User: The target is an esterase from Mycobacteriaceae. Its sequence is: MACIAVSVAATAAAGCNSVDPSSLAESGTPVSTSRIPTPSGQYVVQGEILRKYADSGGPSGPLGTPISNELPAPNGGQYTKFQTGVIYWSPRSGAHILSGAIRAAWESNGGPDGPLGYPVSDQRPIPGGSVADFEHGTITDTGGQAHVVTR

The starting design, a 94-residue minibinder, is: DELEDDSLIKLFDVEYPTEEEAKESVENSKKYIKENGAEEEKMEEKPKRPKDISPGAKLLIAFRFKDPNSGKYKPQKLFKLPNGKFLLAAYPKQ

A model of the two together, with the target as the first chain:
């Protein structure tokens, strides 16, 4: 009698027993996650990038909403793109925010694989511009002009 | 006697195991916003519990940031949950 097997398959095909789509992405992971609806889609921000994002005001802050899920970066790192900037993370340097001319200069100079390595500080304002520190140097933005110092 | 607030559905949340970590995140976000844009901090009245927050949660902190593009305010609220953890939630512009 195949009826019981068909009934079990039909019951399994109902698919809505105790699980919704959001729980599948979060099942079995020890890392903090957040699903963020945006006009361009729903994106997941997680781990130390999520903590840094929350520390910068999350969707309420200047980064705005995410425009990507977490993406891999060289040497075991990760990054997530946002409307106005990016958060890069590595196991050694932690999660840090880059945007604007400093981000552009860093990425043009090879990003995490380049001579500067990963950011080790958040990009922050200074008189006349902004600055960010990297594993092997510094980028300062003054009036939209980036100045790279490699050490 | 707790009233639900159907108009508040969170856009974003993050959970913290301790009050110290949650409050530090709130202070870091306020500092970051001040450094990167104008903001107005306003302590809300003891508001209704948002519908998507578990019953028994206690509001600890409410604050909001001004969106520089639209000029509208984006509220955030920190709750102590009945399970002992702490939830920071962000809500739609108002």
């Amino acid at each position: 009698m195949a009826c019981i097997a068909v009934s079990v398959a039909a019951t399994a095909a109902a698919g809505c027993n105790s699980v919704d789509p959001s729980s599948l992405a979060e099942s079995g992971t020890p890392v903090s996650t957040s699903r963020i609806p945006t006009p361009s889609g729903q994106y997941v921000v997680q781990g130390e990038i999520l903590r840094k994002y929350a520390d910068s005001g999350g969707p309420s802050g200047p980064l705005g909403t995410p425009i990507s899920n977490e993406l891999p970066a060289p040497n075991g790192g990760q990054y997530t793109k946002f409307q106005t900037g990016v958060i890069y993370w590595s196991p050694r340097s932690g999660a840090h925010i880059l945007s604007g001319a400093i981000r552009a200069a860093w990425e043009s100079n090879g990003g995490p694989d380049g001579p500067l390595g990963y950011p080790v500080s958040d990009q922050r304002p200074i008189p006349g511009g902004s600055v960010a520190d990297f594993e092997h140097g510094t980028i300062t933005d003054t009036g939209g002009q980036a100045h790279v110092v490699t050490r | 006697d707790e009233l639900e607030d159907d108009s508040l559905i969170k856009l974003f949340d993050v959970e913290y195991p301790t009050e110290e970590e949650a409050k530090e995140s709130v202070e870091n976000s306020k500092k970051y916003i001040k450094e990167n844009g104008a903001e107005e901090e306003k302590m809300e009245e003891k508001p209704k519990r948002p519908k998507d927050i578990s019953p028994g949660a206690k509001l600890l902190i409410a604050f909001r940031f001004k969106d520089p593009n639209s000029g509208k305010y984006k509220p955030q609220k920190l709750f102590k949950l009945p399970n002992g953890k702490f939830l920071l939630a962000a809500y739609p512009k108002q």

Where does it sit?

Advisor: On the target helix spanning Leu50 to Ser56, the following loop through Pro62, and a strand carrying Ser34 and Ile36. The binder meets this site mainly with its first strand and first helix, helped by its third strand. All structures and binding changes here are computed, not measured in the lab.

User: Where does the variant with Asp13→Ser, Val14→Leu and Leu87→Glu land relative to the start?

Advisor: Below it in predicted binding. Ser13 loses the backbone hydrogen bond to target Ser34, Leu14 rests against target Leu50 as valine does, and position 87 stays off the interface. The looser strand contact may be responsible, but the edits aren't separated.

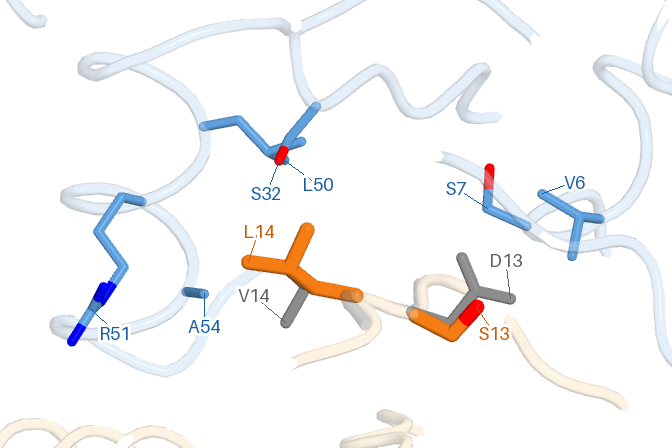
Val14→Leu and Asp13→Ser near target Ser32 and Leu50, with the old binder laid onto the new pose, old side chains gray, new ones orange and target residues blue. Dashes in these pictures mark polar contacts in a single prediction; the text follows the consensus of the predictions, so the two can differ.

User: How would Ser25→Ala change engagement with the target?

Advisor: It leaves predicted engagement about unchanged, so the starting design stays. Removing the hydroxyl costs this helix position its hydrogen bond to target Asp55, which appears dispensable.

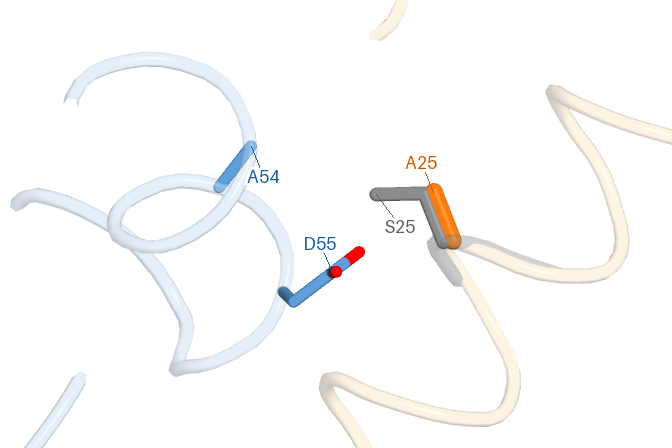
Ser25→Ala beside target Ala54 and Asp55.

User: Does Phe12→Met make this a better binder?

Advisor: Yes, in the prediction, and it becomes the best design so far. On the first strand, methionine keeps the ring's contacts with target Ile36, Leu50, Tyr53, Ala54 and Pro59, while trading Ser34 for Gly58. A flexible chain probably fits this largely hydrophobic pocket more comfortably than a rigid ring.

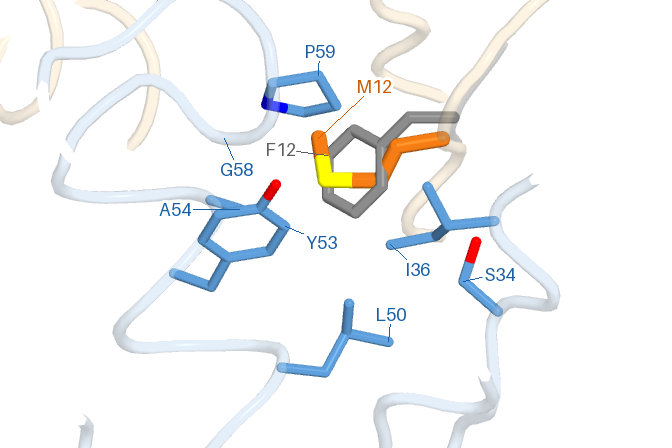
Phe12→Met among target Ile36, Leu50, Tyr53, Ala54 and Pro59.

User: How do Leu11→Met, Tyr16→Leu and Glu21→Asp look for binding?

Advisor: Very poor: predicted binding deteriorates sharply, and the binder can't be placed reliably. Before the edits, Leu11 lies against target Pro59 and Tyr16 against target Arg51, which the binder's Glu21 only grazes. There are no trustworthy new contacts to compare.

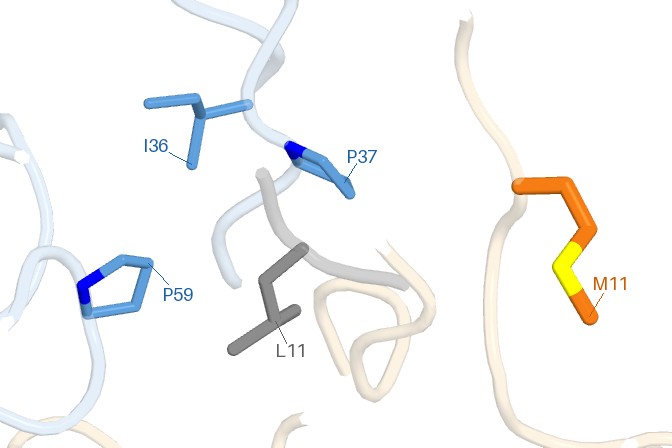
Leu11→Met near target Ile36, Pro37 and Pro59, laid onto the earlier design's pose.

User: Does the variant with Ser7→Asn, Ile33→Leu and Gln76→His show enhanced affinity over the best design so far?

Advisor: Yes, predicted affinity is enhanced, and all three edits carry forward. On the helix, Leu33 keeps target Gly57 and exchanges Gly61 for Ser60. On the third strand, His76 retains only glutamine's hydrogen bond to target Ser60, while loop position 7 makes no lasting contact. The binder's Ser29 gains hydrogen bonds to the backbone of target Ala54 and Gly57, so the edits together may seat the helix better.

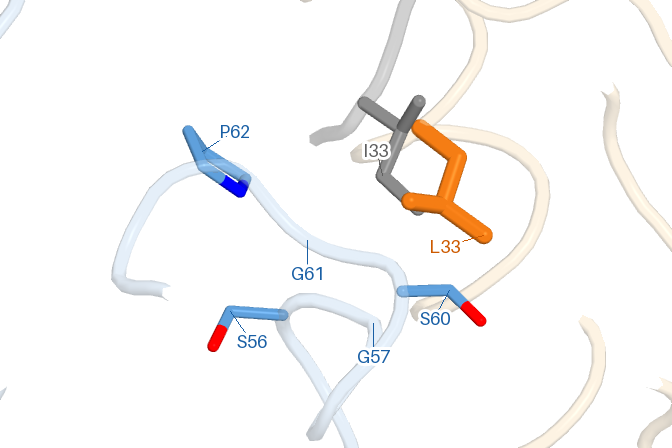
Ile33→Leu beside target Gly57, Ser60 and Gly61.

User: Where does Met12→Trp land against that design?

Advisor: Far below it in predicted binding. Tryptophan loses target Leu50 and Tyr53, and the binder's Leu11, Asp13 and Tyr16 each lose a contact too. The bulky ring seems to pry the strand away.

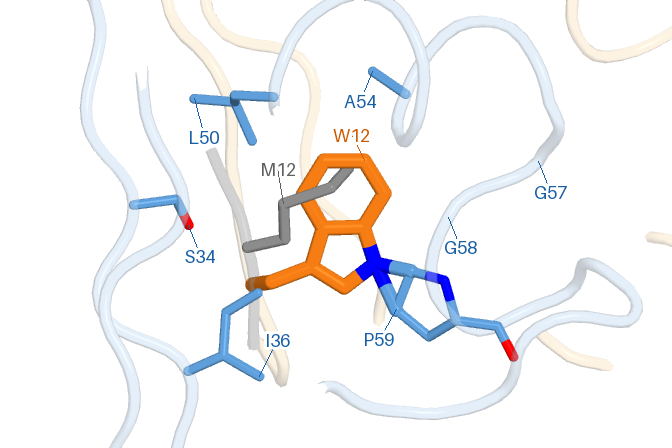
Met12→Trp with target Ile36, Leu50, Ala54 and Pro59.

User: How would Leu11→Phe, Tyr16→Asp and Lys74→Gln change engagement?

Advisor: They greatly weaken modelled engagement, leaving no dependable pose. The original Leu11 and Lys74 touch target Pro59, and Tyr16 touches target Arg51. Aspartate could in principle pair with arginine, but it lacks the ring's broad surface. Any of the edits could contribute.

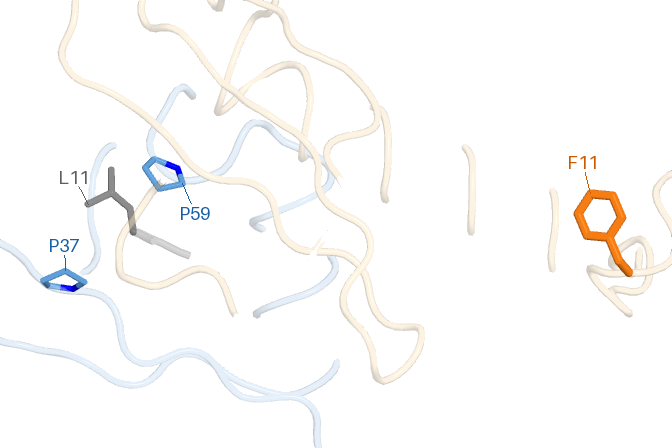
Leu11→Phe near target Pro37 and Pro59, laid onto the earlier design's pose.

User: Does Pro92→Arg make a better binder?

Advisor: Yes, it is predicted to, and it joins the best design so far. Neither residue at this fourth-strand position touches the target consistently, so the contacts don't explain the gain.

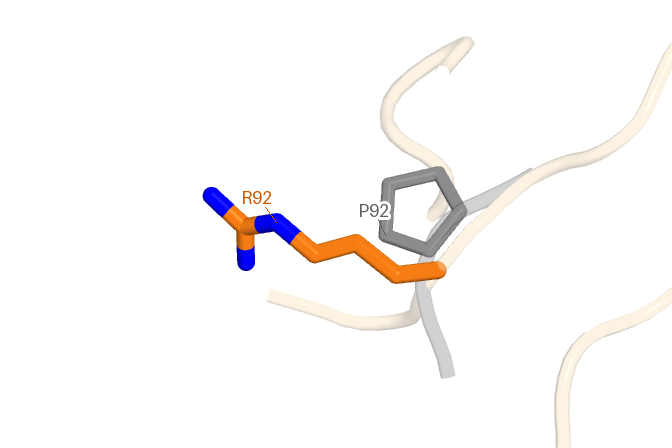
Pro92→Arg, with no target residue close enough to draw.

User: How do Ile9→Thr, Met12→Phe and Tyr16→Phe look?

Advisor: Poor, with a large drop in computed binding. Position 9 stays off the target, Phe12 touches the same pocket residues as methionine, and Phe16 still meets target Arg51. However, the binder's Ser29 loses its bonds to target Ala54 and Gly57, which suggests a less well seated helix.

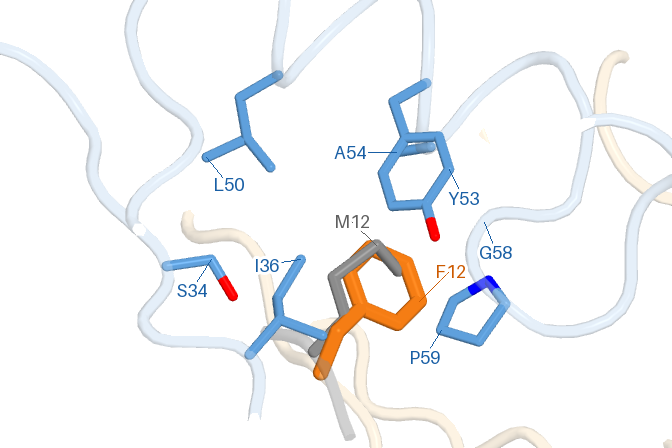
Met12→Phe among target Ile36, Leu50, Tyr53 and Pro59.

User: Does Tyr16→Phe alone enhance affinity?

Advisor: No, predicted affinity is comparable, and tyrosine stays. Either ring lies against target Arg51, so the hydroxyl seems to add little.

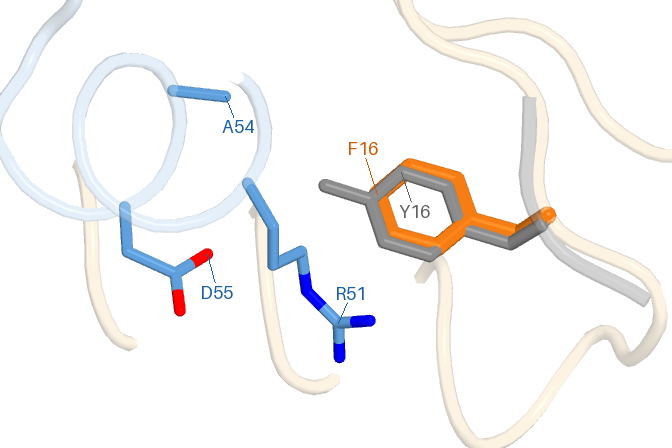
Tyr16→Phe beside target Arg51, Ala54 and Asp55.

User: And where does Met12→Phe alone land?

Advisor: Far below the best design so far in predicted binding, enough to account for the drop with the three edits together. Phenylalanine keeps the pocket contacts and adds target Gly58, yet the binder's Ser29 loses its bond to target Ala54. Fit here apparently matters more than touching extra residues.

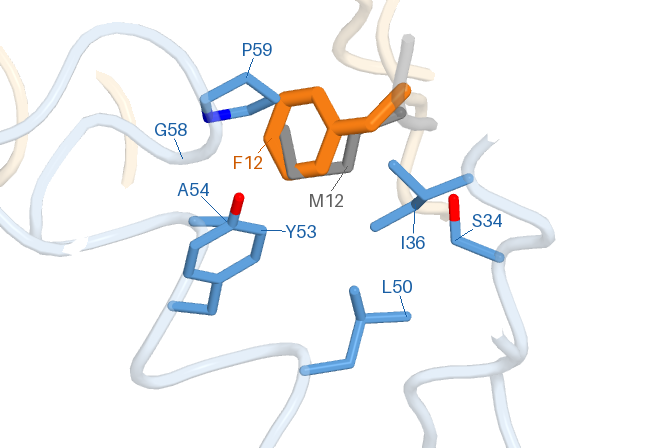
Met12→Phe with target Ile36, Tyr53, Ala54 and Gly58.

User: How would Leu11→Gln, Tyr32→Phe and Lys74→Leu change engagement?

Advisor: They weaken it in the prediction. Gln11 still touches target Pro59, Phe32 adds target Ile97, and Leu74 moves from target Pro59 to Ser60. The binder also loses His76's bond to target Ser60 and Ala90's contact with target Pro59, so a poorer hold on that loop is a plausible cause.

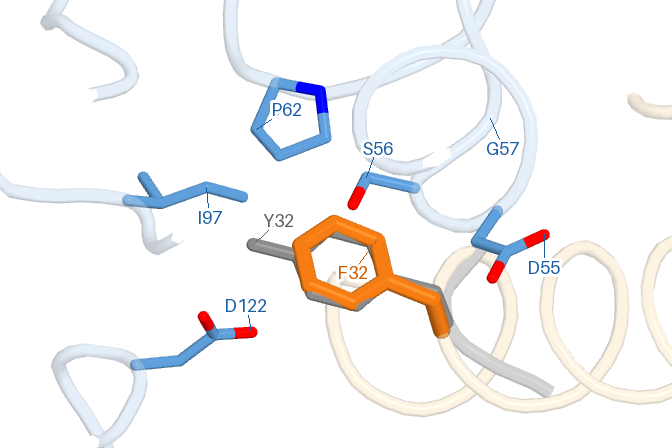
Tyr32→Phe near target Ser56, Pro62 and Ile97.

User: Does Tyr16→Val make a better binder?

Advisor: No, a far worse one by prediction, with no reliable placement. Since phenylalanine is tolerated here, short, branched valine probably lacks the reach and flat face needed to lie along target Arg51.

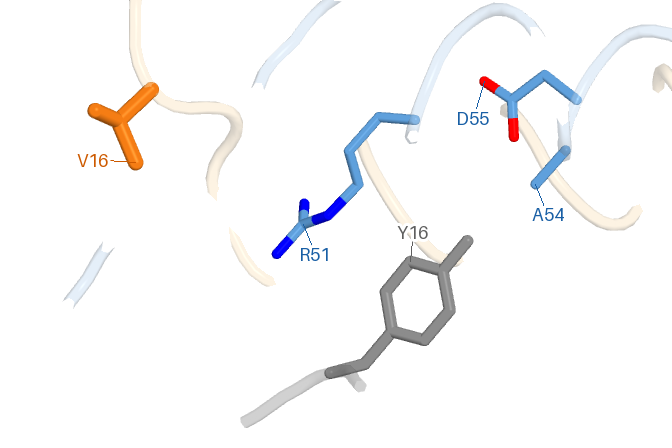
Tyr16→Val near target Arg51, laid onto the earlier design's pose.

User: How does Glu15→Arg look for binding?

Advisor: Unremarkable, with predicted binding about unchanged, so glutamate stays. Both residues hydrogen-bond to target Ser32 through the backbone, which may be why reversing the charge matters so little.

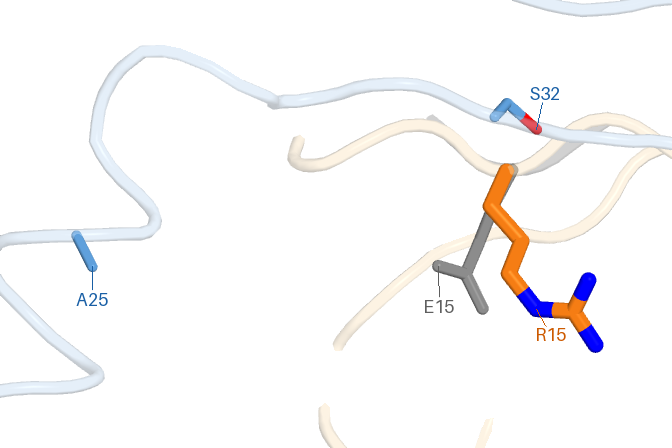
Glu15→Arg near target Ala25 and Ser32.

User: Does the variant with Ser25→Ala, Tyr32→Phe and Lys85→Leu show enhanced affinity?

Advisor: No, expected affinity is comparable, and the edits aren't kept. Ala25 again gives up the bond to target Asp55, Phe32 keeps target Ser56 and Pro62 while adding Ile97, and position 85 stays off the interface. Neither hydroxyl looks essential.

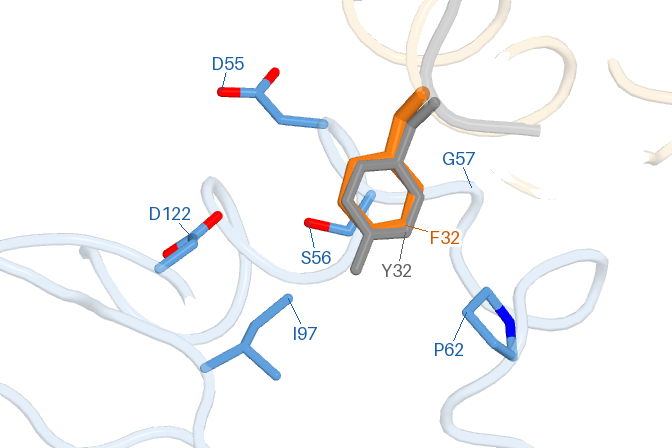
Tyr32→Phe beside target Ser56, Pro62 and Ile97.

User: Where does the variant with Tyr16→Phe, Ser29→Arg and His76→Leu land?

Advisor: Far below the best design so far in predicted binding, without a credible pose. Phe16 is tolerated alone, which points to the other edits. Arginine may be too large where Ser29 bonds to the backbone of target Ala54, Asp55 and Gly57, and leucine's side chain cannot replace His76's hydrogen bond to target Ser60. Their effects can't be separated.

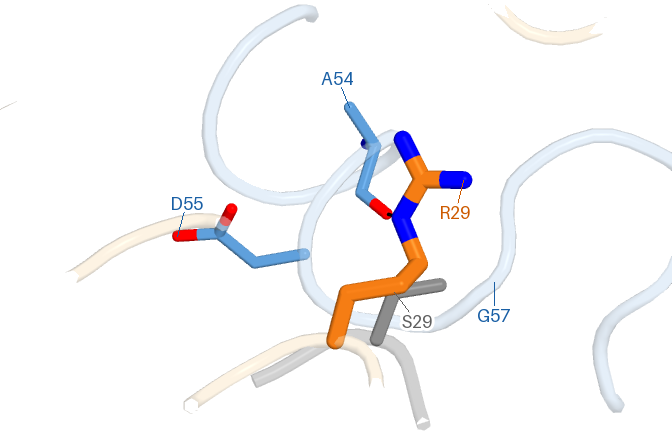
Ser29→Arg near target Ala54, Asp55 and Gly57, laid onto the earlier design's pose.

User: How would Asp13→Leu change engagement?

Advisor: It weakens predicted engagement greatly. Leucine keeps the backbone hydrogen bond to target Ser34 but loses aspartate's additional bond to it. The pose shifts, and the binder's Lys74 and Ala90 stop packing against target Pro59, though Lys74 now bonds to its backbone. Aspartate may help hold the strand in position.

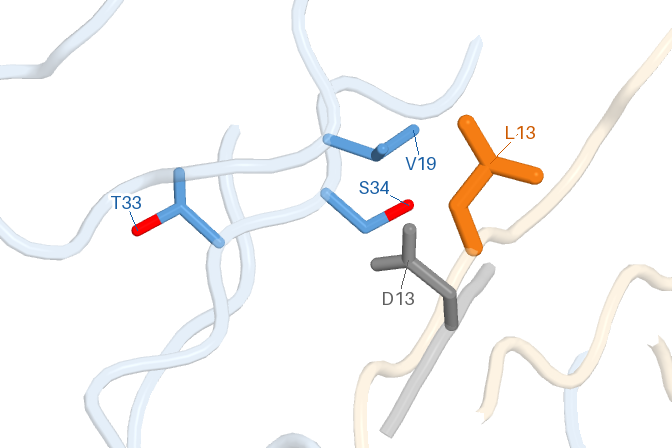
Asp13→Leu near target Val19, Thr33 and Ser34.

User: Which design is best overall?

Advisor: The one carrying Ser7→Asn, Phe12→Met, Ile33→Leu, Gln76→His and Pro92→Arg. It is predicted to bind far better than the start, with a confidently modelled interface. Its sequence is: DELEDDNLIKLMDVEYPTEEEAKESVENSKKYLKENGAEEEKMEEKPKRPKDISPGAKLLIAFRFKDPNSGKYKPHKLFKLPNGKFLLAAYRKQ

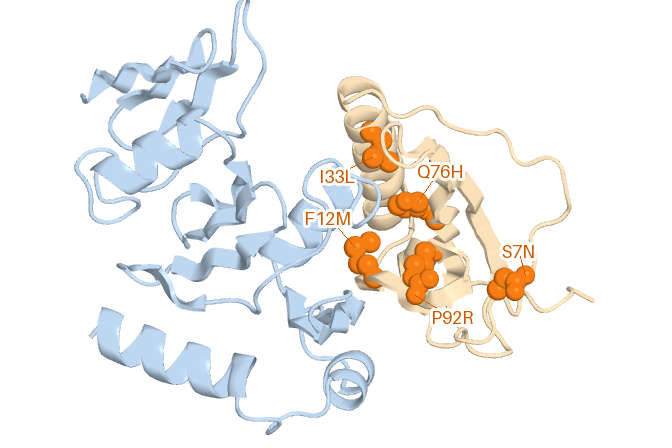
The final complex, with the target pale blue, the binder pale orange and side chains that differ from the start as orange spheres.

User: What does this target want from a binder?

Advisor: On the binder's first strand, the predictions favor flexible, hydrophobic Met12 in the pocket formed by target Ile36, Leu50, Tyr53, Ala54 and Pro59. Alongside it, they favor Asp13 bonding to target Ser34 and an aromatic ring at position 16 against target Arg51.

At the end of the target helix and its loop, they favor the binder's small, polar Ser29, nonpolar Leu33 and hydrogen-bonding His76, with Leu11 and Lys74 against target Pro59, though this evidence comes from combined edits. The binder's Arg92 helps for no visible reason, while its charge at position 15 and hydroxyls at 25 and 32 appear optional.

The predictions argue against phenylalanine or tryptophan at binder position 12, leucine at 13 and losing the ring at 16, and, less certainly, against a bulky residue at 29 or a nonpolar one at 76.